# Designing a minibinder for an MmcQ-like protein

The target is an MmcQ-like protein from Actinomycetes.

Target sequence: MTPEEVGRYAESLPDVKRKGTESRPGWYVHDRLVARLHDENTLVIRVPLSRRDSLLERYPDSFGVPPRMEAHHKVEAYLDRAQPREVCEAIDLAWQMQAE

Starting binder sequence: NEYDIRMLRVIILHLEDVLRNPDEMDDPQDFEEAAVVAQAIIERELGGRSEAIDRAFRRLRDMQRRGLQRSPEFRRVLRRLIRLMRRALRRVRQ

Modelled complex:
């Protein structure tokens, strides 16, 4: 899944707005982060911790949690390895958490 | 206690990464989440919350909301928070 495809999907969700630079875009709902591009192959997605654990268990090659993120409601998606449906699932979970 | 020590170290590592690259902590919710975890540990292990740590986290959150994460003031507050967190970690380890 490309960064452009990520943006197209995120921006299709209700009330999602793109912010940030062209090279480092972020997508927000109600000024709360849904996802942010860390680099061309790494998307940071805000998810509830229980859902993060589920994503890591089901898709261990597609998602990761570096030590610095362990305390946060976040997961990294590796866009060069993840299937589009896996990334979209995580983005949906992020939108559901942040839109409330 | 070992989990608490590990988590404080992880938070400090992340704050140090932000000092090197402010984009490593990409929204104000990061500071709120770290503050909650850090203060819960400090209250549990050291007998009370640190007002100085709480205030530093809030200032960083507020500055990031205003796009000031690259400012000298942000860096000064961040360095102070790291020092406070390292002191708290040393006390927990004793």
């Amino acid at each position: 899944m490309t960064p452009e495809e990520v943006g197209r999907y995120a921006e299709s969700l209700p009330d999602v707005k793109r912010k940030g630079t062209e090279s480092r875009p972020g997508w927000y709902v109600h000024d709360r982060l849904v996802a942010r591009l860390h680099d061309e192959n790494t998307l940071v997605i805000r998810v509830p911790l229980s859902r993060r654990d589920s994503l890591l268990e089901r898709y261990p090659d597609s998602f990761g949690v570096p030590p610095r993120m362990e305390a946060h409601h976040k997961v990294e998606a590796y866009l060069d390895r993840a299937q589009p449906r896996e990334v979209c699932e995580a983005i949906d979970l992020a939108w559901q958490m942040q839109a409330e | 206690n070992e989990y608490d020590i590990r988590m404080l170290r992880v938070i400090i590592l992340h704050l140090e990464d932000v000092l090197r690259n402010p984009d490593e902590m990409d929204d104000p919710q990061d500071f709120e989440e770290a503050a909650v975890v850090a203060q819960a540990i400090i209250e549990r292990e050291l007998g009370g919350r640190s007002e100085a740590i709480d205030r530093a986290f809030r200032r960083l959150r507020d500055m990031q909301r205003r796009g000031l994460q690259r400012s000298p003031e942000f860096r000064r507050v961040l360095r102070r928070l790291i020092r406070l967190m390292r002191r708290a970690l040393r006390r927990v380890r004793q």

All structures and changes in binding described here are computed predictions, not laboratory measurements.

## The binder's helices and the target's His72

What happens with H14N/A34Q, an edit in each of the binder's first two helices? The pair is predicted to be neutral, and the starting design remains the baseline. The binder's Asn14 keeps the hydrogen bond that His14 makes to the backbone of the target's Arg68, but gives up the packing on Arg68 and all contact with the target's His72. Meanwhile, the binder's Gln34 rests against His72, which Ala34 only grazes, so a gain may offset a loss.

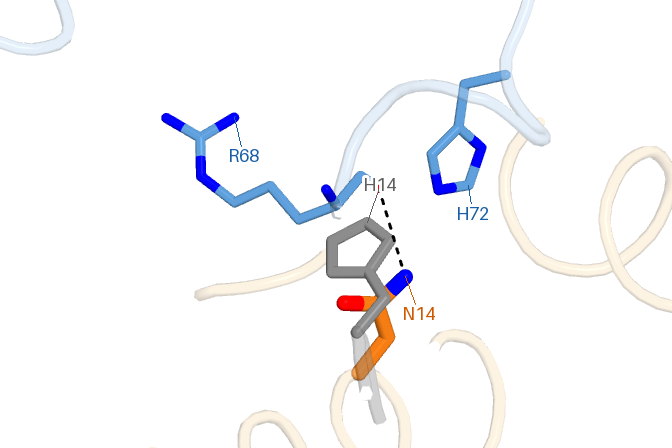
H14N, with the old side chain in gray, the new one in orange and the target's Arg68 and His72 in blue. In every panel, a dashed line is a polar contact in that particular model; a bond that most other predictions lack is treated as absent in the text.

What about M25R/D30F, in the binder's connecting loop and second helix? This variant is predicted to bind much more weakly, and it cannot be placed reliably on the target. In the baseline, the binder's Met25 contributes little contact, whereas its Asp30 forms salt bridges with the target's Arg46 and Lys74. Removing an acid and adding a base near these positive residues could both be costly.

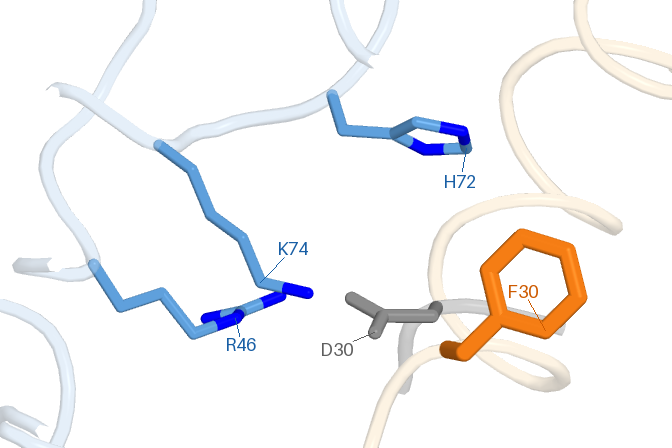
D30F beside the target's Arg46, His72 and Lys74.

How does the second helix respond to E33A? The edit is expected to hurt badly, leaving no dependable model of the complex. The binder's Glu33 pairs with the target's Arg46, hydrogen-bonds to His72 and lies against His72 and His73. Alanine has neither the charge nor the reach for this, which probably explains the loss.

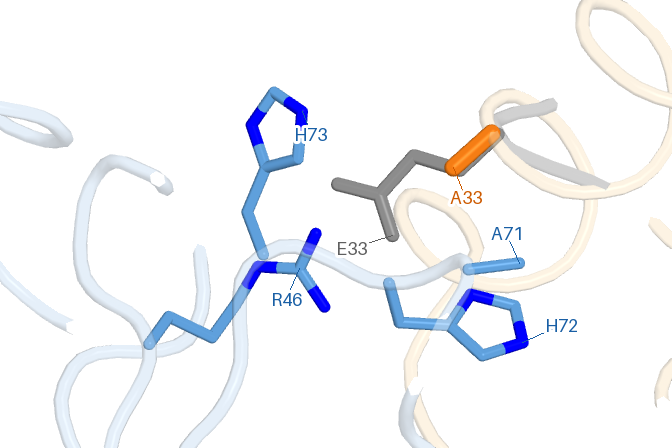
E33A laid onto the baseline's pose, with the target's Arg46, Ala71, His72 and His73.

What does I11W do in the first helix? It is predicted to weaken binding. The binder's Ile11 only brushes the target's Ala71, and there may be too little room for an indole ring. The variant's position on the target is uncertain, however, so contacts cannot confirm this.

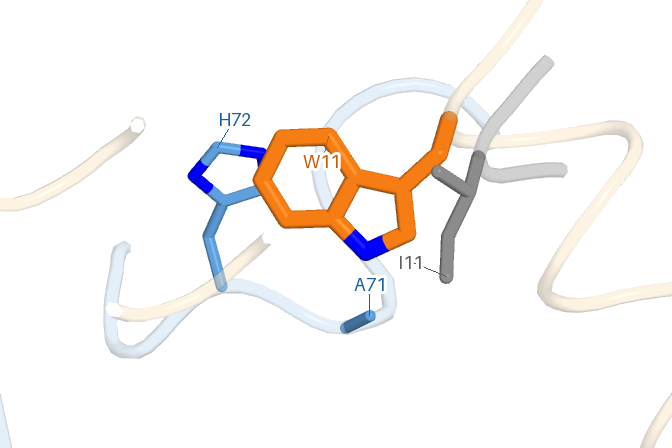
I11W near the target's Ala71 and His72.

How does R6N/E33Y fare, with one edit in each helix? It is predicted to be strongly deleterious, and no convincing bound arrangement emerges. Both edits remove a charge used in a salt bridge: the binder's Arg6 pairs with the target's Glu70, and its Glu33 with the target's Arg46. Given E33A, losing the acid may be enough, though this trial cannot apportion the damage.

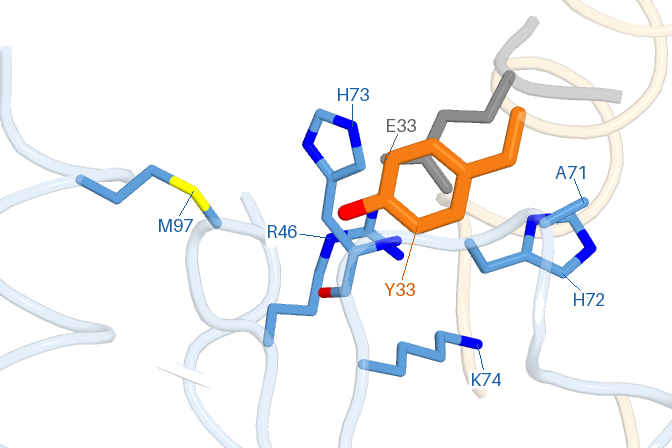
E33Y laid onto the baseline's pose, among target residues including Arg46, His72 and His73.

And D30Y on its own? The binder is predicted to bind far more weakly, again without a reliable placement. Tyrosine can hydrogen-bond, but it is bulky and uncharged, so it is probably a poor substitute for the carboxylate that engages the target's Arg46 and Lys74.

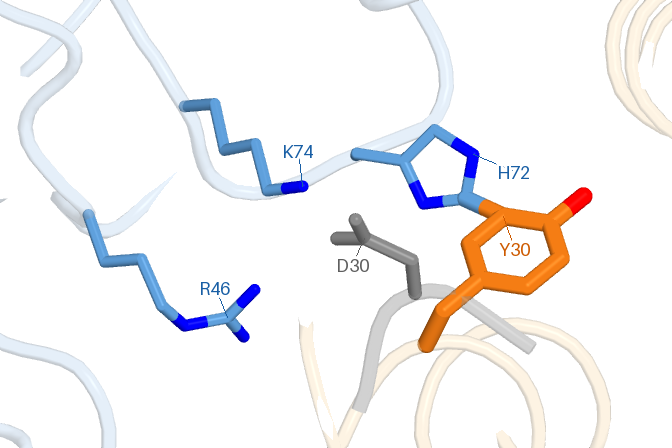
D30Y with the target's Arg46, His72 and Lys74.

What comes of A34N, one helical turn further along? It is expected to help, and it enters the baseline. The binder's Asn34 hydrogen-bonds to the target's His72, which alanine's methyl group cannot do. In the binder's loop, Glu24 and Asp27 gain salt bridges to the target's Arg24 and Lys74, respectively, while its first helix loses some contact with the target's Arg68 and Glu70. The benefit may reflect this resettling as well as the new hydrogen bond.

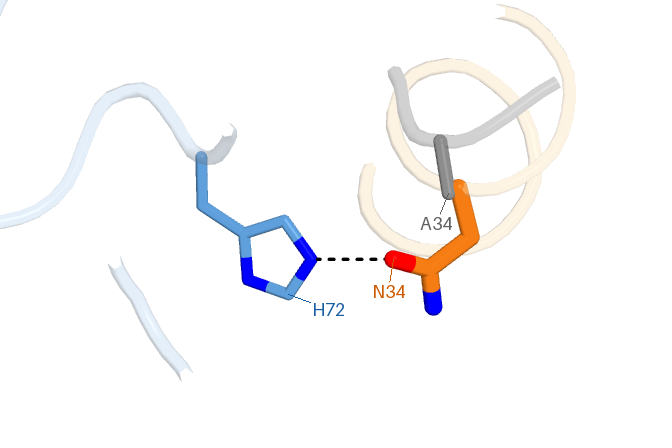
A34N next to the target's His72.

## Around the target's Arg46 and Lys74

With Asn34 in the binder, what does D30F do alone? It is predicted to be highly deleterious, and the modelled complex becomes unreliable. The edit therefore needs no help from M25R to do harm. A phenyl ring cannot replace the salt bridges to the target's Arg46 and Lys74, and may crowd both residues.

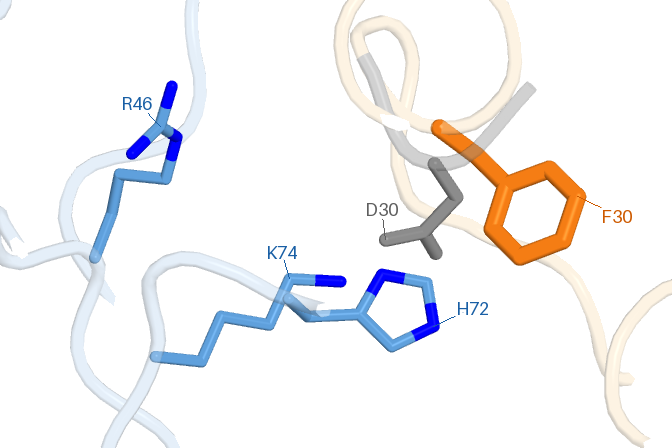
D30F and the target's Arg46, His72 and Lys74.

Does the extra methylene of D27E matter in the binder's loop? Yes, the edit is expected to hurt. The binder's Glu27 keeps the salt bridge to the target's Arg46 and the packing on Leu33, but loses the bridge to Lys74. Elsewhere, the binder's Val10 parts from the target's Arg68. The charge is unchanged, so the shorter aspartate seems to place it better.

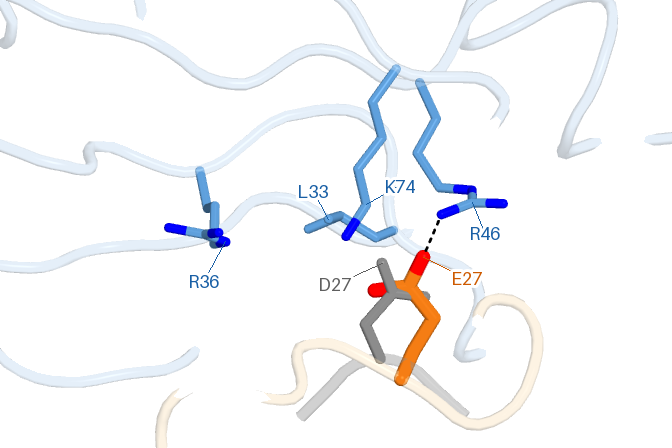
D27E among the target's Leu33, Arg36, Arg46 and Lys74.

## The first helix and the target's Pro67 to His72

What if H14F exchanges one ring for another? Binding is predicted to be much weaker. The binder's Phe14 lies against the target's His72 just as His14 does, although its Glu33 stops packing there and its Asp26 gains a salt bridge to the target's Arg36. These contacts do not explain so large a loss. Since asparagine is tolerated in the first trial, the site may prefer a polar side chain.

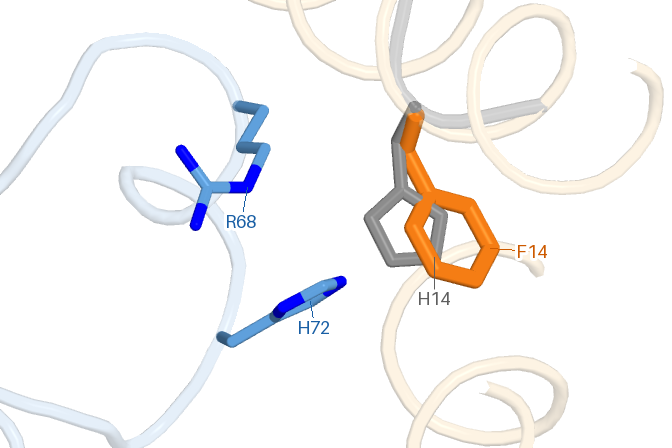
H14F with the target's Arg68 and His72, the old binder laid onto the new pose.

How does V10L/D30A turn out? The pair is expected to hurt severely. The binder's Leu10 touches the target's Pro67, where Val10 touches Arg68. The binder's Ala30 still meets the target's His72 but makes no salt bridge to Arg46 or Lys74. Lost charge is a likely cause, as it fits the earlier edits at position 30, but leucine may share the blame.

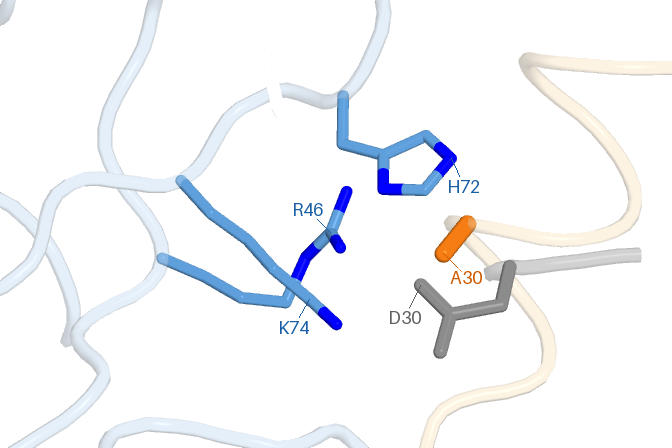
D30A facing the target's Arg46, His72 and Lys74.

What is the effect of Y3L, near the binder's amino terminus? Predicted binding is about the same, and the baseline stands. The binder's Tyr3 only skims the target's Glu70, and Leu3 makes no lasting contact, so the position appears peripheral.

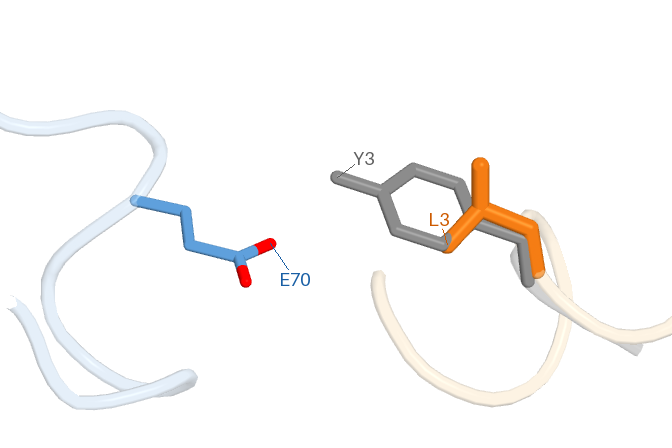
Y3L near the target's Glu70.

What follows when V10S/M25D swaps two hydrophobic side chains for polar ones? The variant is predicted to bind more tightly, and both edits are carried forward. In place of valine's packing on the target's Arg68, the binder's Ser10 hydrogen-bonds to the target backbone at Pro67, Glu70 and Ala71. The binder's Asp25 forms a salt bridge with the target's Lys74, where Met25 has no stable partner. A small hydroxyl suits exposed backbone and an acid suits a basic patch, so either edit or both may contribute.

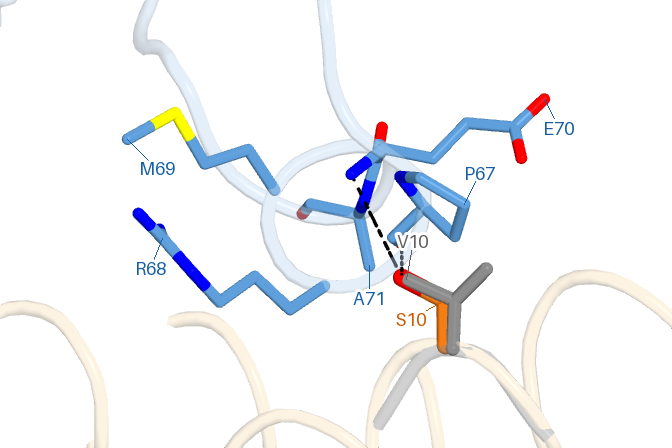
V10S with the target's Pro67 through Ala71, the old binder laid onto the new pose.

What about M7A/L13F, which shrinks one side chain of the first helix and enlarges another? It is predicted to be strongly deleterious. The binder's Met7 rests on the target's Glu70 and Ala71, and its Leu13 on the target's Pro67 and Arg68. Neither replacement holds a consistent contact. The nonpolar packing on either side of the binder's Ser10 thus seems important, though the two edits cannot be weighed separately.

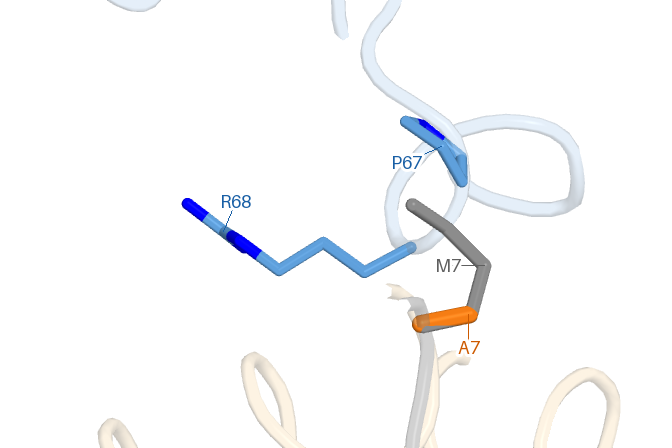
M7A with the target's Pro67 and Arg68, the old binder laid onto the new pose.

## Helix contacts with the target's Arg46, Glu70 and His73

How does E33Y behave alone on this baseline? It is expected to hurt a great deal. The binder's Tyr33 lies against the target's Arg46 and His73, but lacks glutamate's salt bridge to the former and hydrogen bonds to the latter. Packing apparently cannot stand in for these polar interactions.

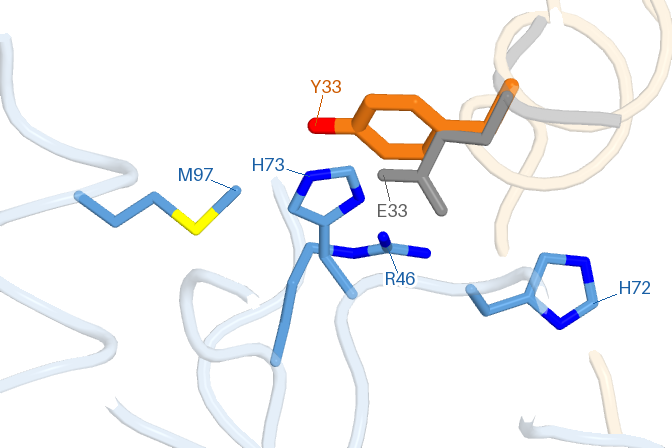
E33Y beside the target's Arg46, His72, His73 and Met97.

And E33D at the same position? This variant is predicted to bind much more tightly and becomes the baseline. The binder's Asp33 keeps the salt bridge to the target's Arg46 and the hydrogen bond to the His73 backbone, and adds packing on His72. The binder's Ser10, Ile11 and His14 also gain packing on the target's Glu70, Ala71 and Arg68, respectively, although its Asp25 loses the bridge to the target's Lys74. A shorter acid may let both helices sit closer.

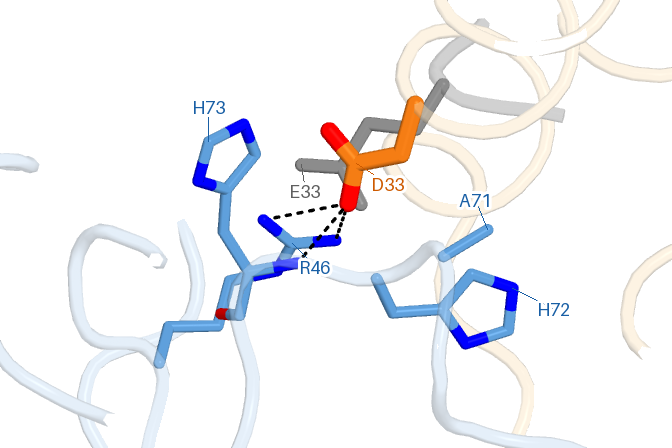
E33D with the target's Arg46, Ala71, His72 and His73.

What does Q29I do near the start of the second helix? It is predicted to weaken binding. The binder's Ile29 still touches the target's Arg46, but loses glutamine's packing on Arg32 and hydrogen bond to Gln98. The binder's nearby Asp27 also loses its salt bridge to the target's Arg46, suggesting that a branched, nonpolar side chain disturbs the surrounding polar network.

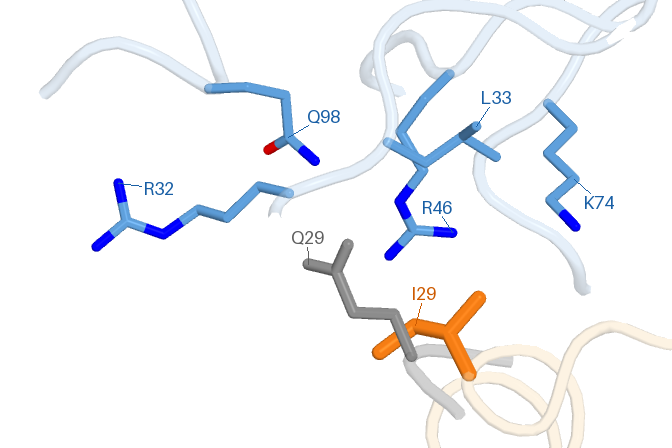
Q29I among target residues including Arg32, Arg46 and Gln98.

How much does R6V change things in the first helix? It is predicted to be neutral and is not kept. The binder's Val6 gives up both the salt bridge and the packing that Arg6 has with the target's Glu70. That pairing appears dispensable, perhaps because water competes well for charges at the edge of an interface.

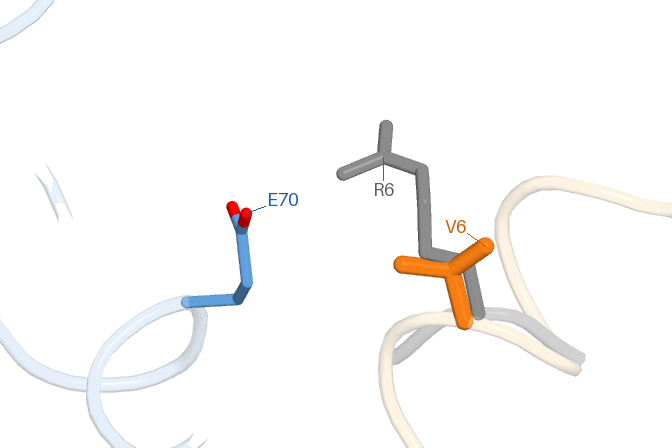
R6V next to the target's Glu70.

What does D30Y do now that the binder carries Asp33? Binding is predicted to be far weaker, so the baseline is unchanged. The binder's Tyr30 keeps contact with the target's His72 but forfeits the salt bridges to Arg46 and Lys74. New hydrogen bonds elsewhere, including one from the binder's Gln29 to the target's Arg46, apparently do not compensate.

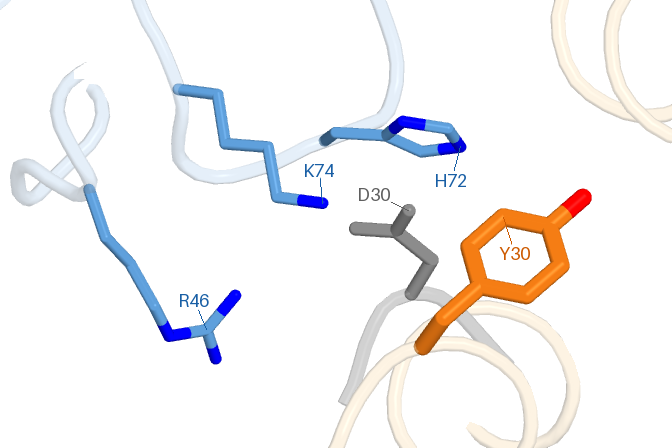
D30Y against the target's Arg46, His72 and Lys74.

## The whole interface

The best design carries V10S/M25D/E33D/A34N and is predicted to bind much more tightly than the start, with a confidently modelled interface.

Final binder sequence: NEYDIRMLRSIILHLEDVLRNPDEDDDPQDFEDNAVVAQAIIERELGGRSEAIDRAFRRLRDMQRRGLQRSPEFRRVLRRLIRLMRRALRRVRQ

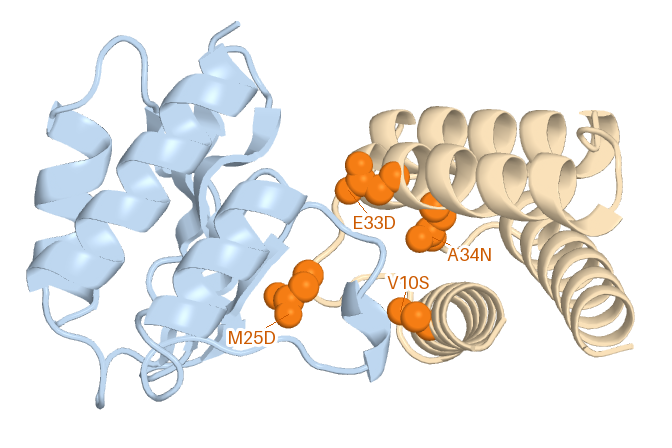
The final complex, with the target in pale blue, the binder in pale orange and the side chains that differ from the start as orange spheres.

What, then, does this target want from a binder? Above all, the predictions favor short acids facing its Arg46 and Lys74, supplied by the binder's Asp27, Asp30 and Asp33. Aspartate outranks glutamate at both 27 and 33. Around these acids, they favor amides, with the binder's Gln29 and Asn34 hydrogen-bonding to the target's Gln98 and His72, respectively.

Along the binder's first helix, the predictions favor keeping Met7 and Leu13 for nonpolar packing and a polar residue such as histidine at 14. Ser10 and Asp25 are supported only as a pair: in the final model, the serine bonds to the target's backbone at Pro67 and Glu70, and the aspartate engages its Arg24, Arg36 and His38. Binder positions 3 and 6 tolerate the replacements tried.

The predictions argue against aromatic side chains or alanine at binder positions 30 and 33, and against tryptophan at 11, phenylalanine at 14 and isoleucine at 29. On this surface, they reward well-placed charges and hydrogen bonds over added bulk.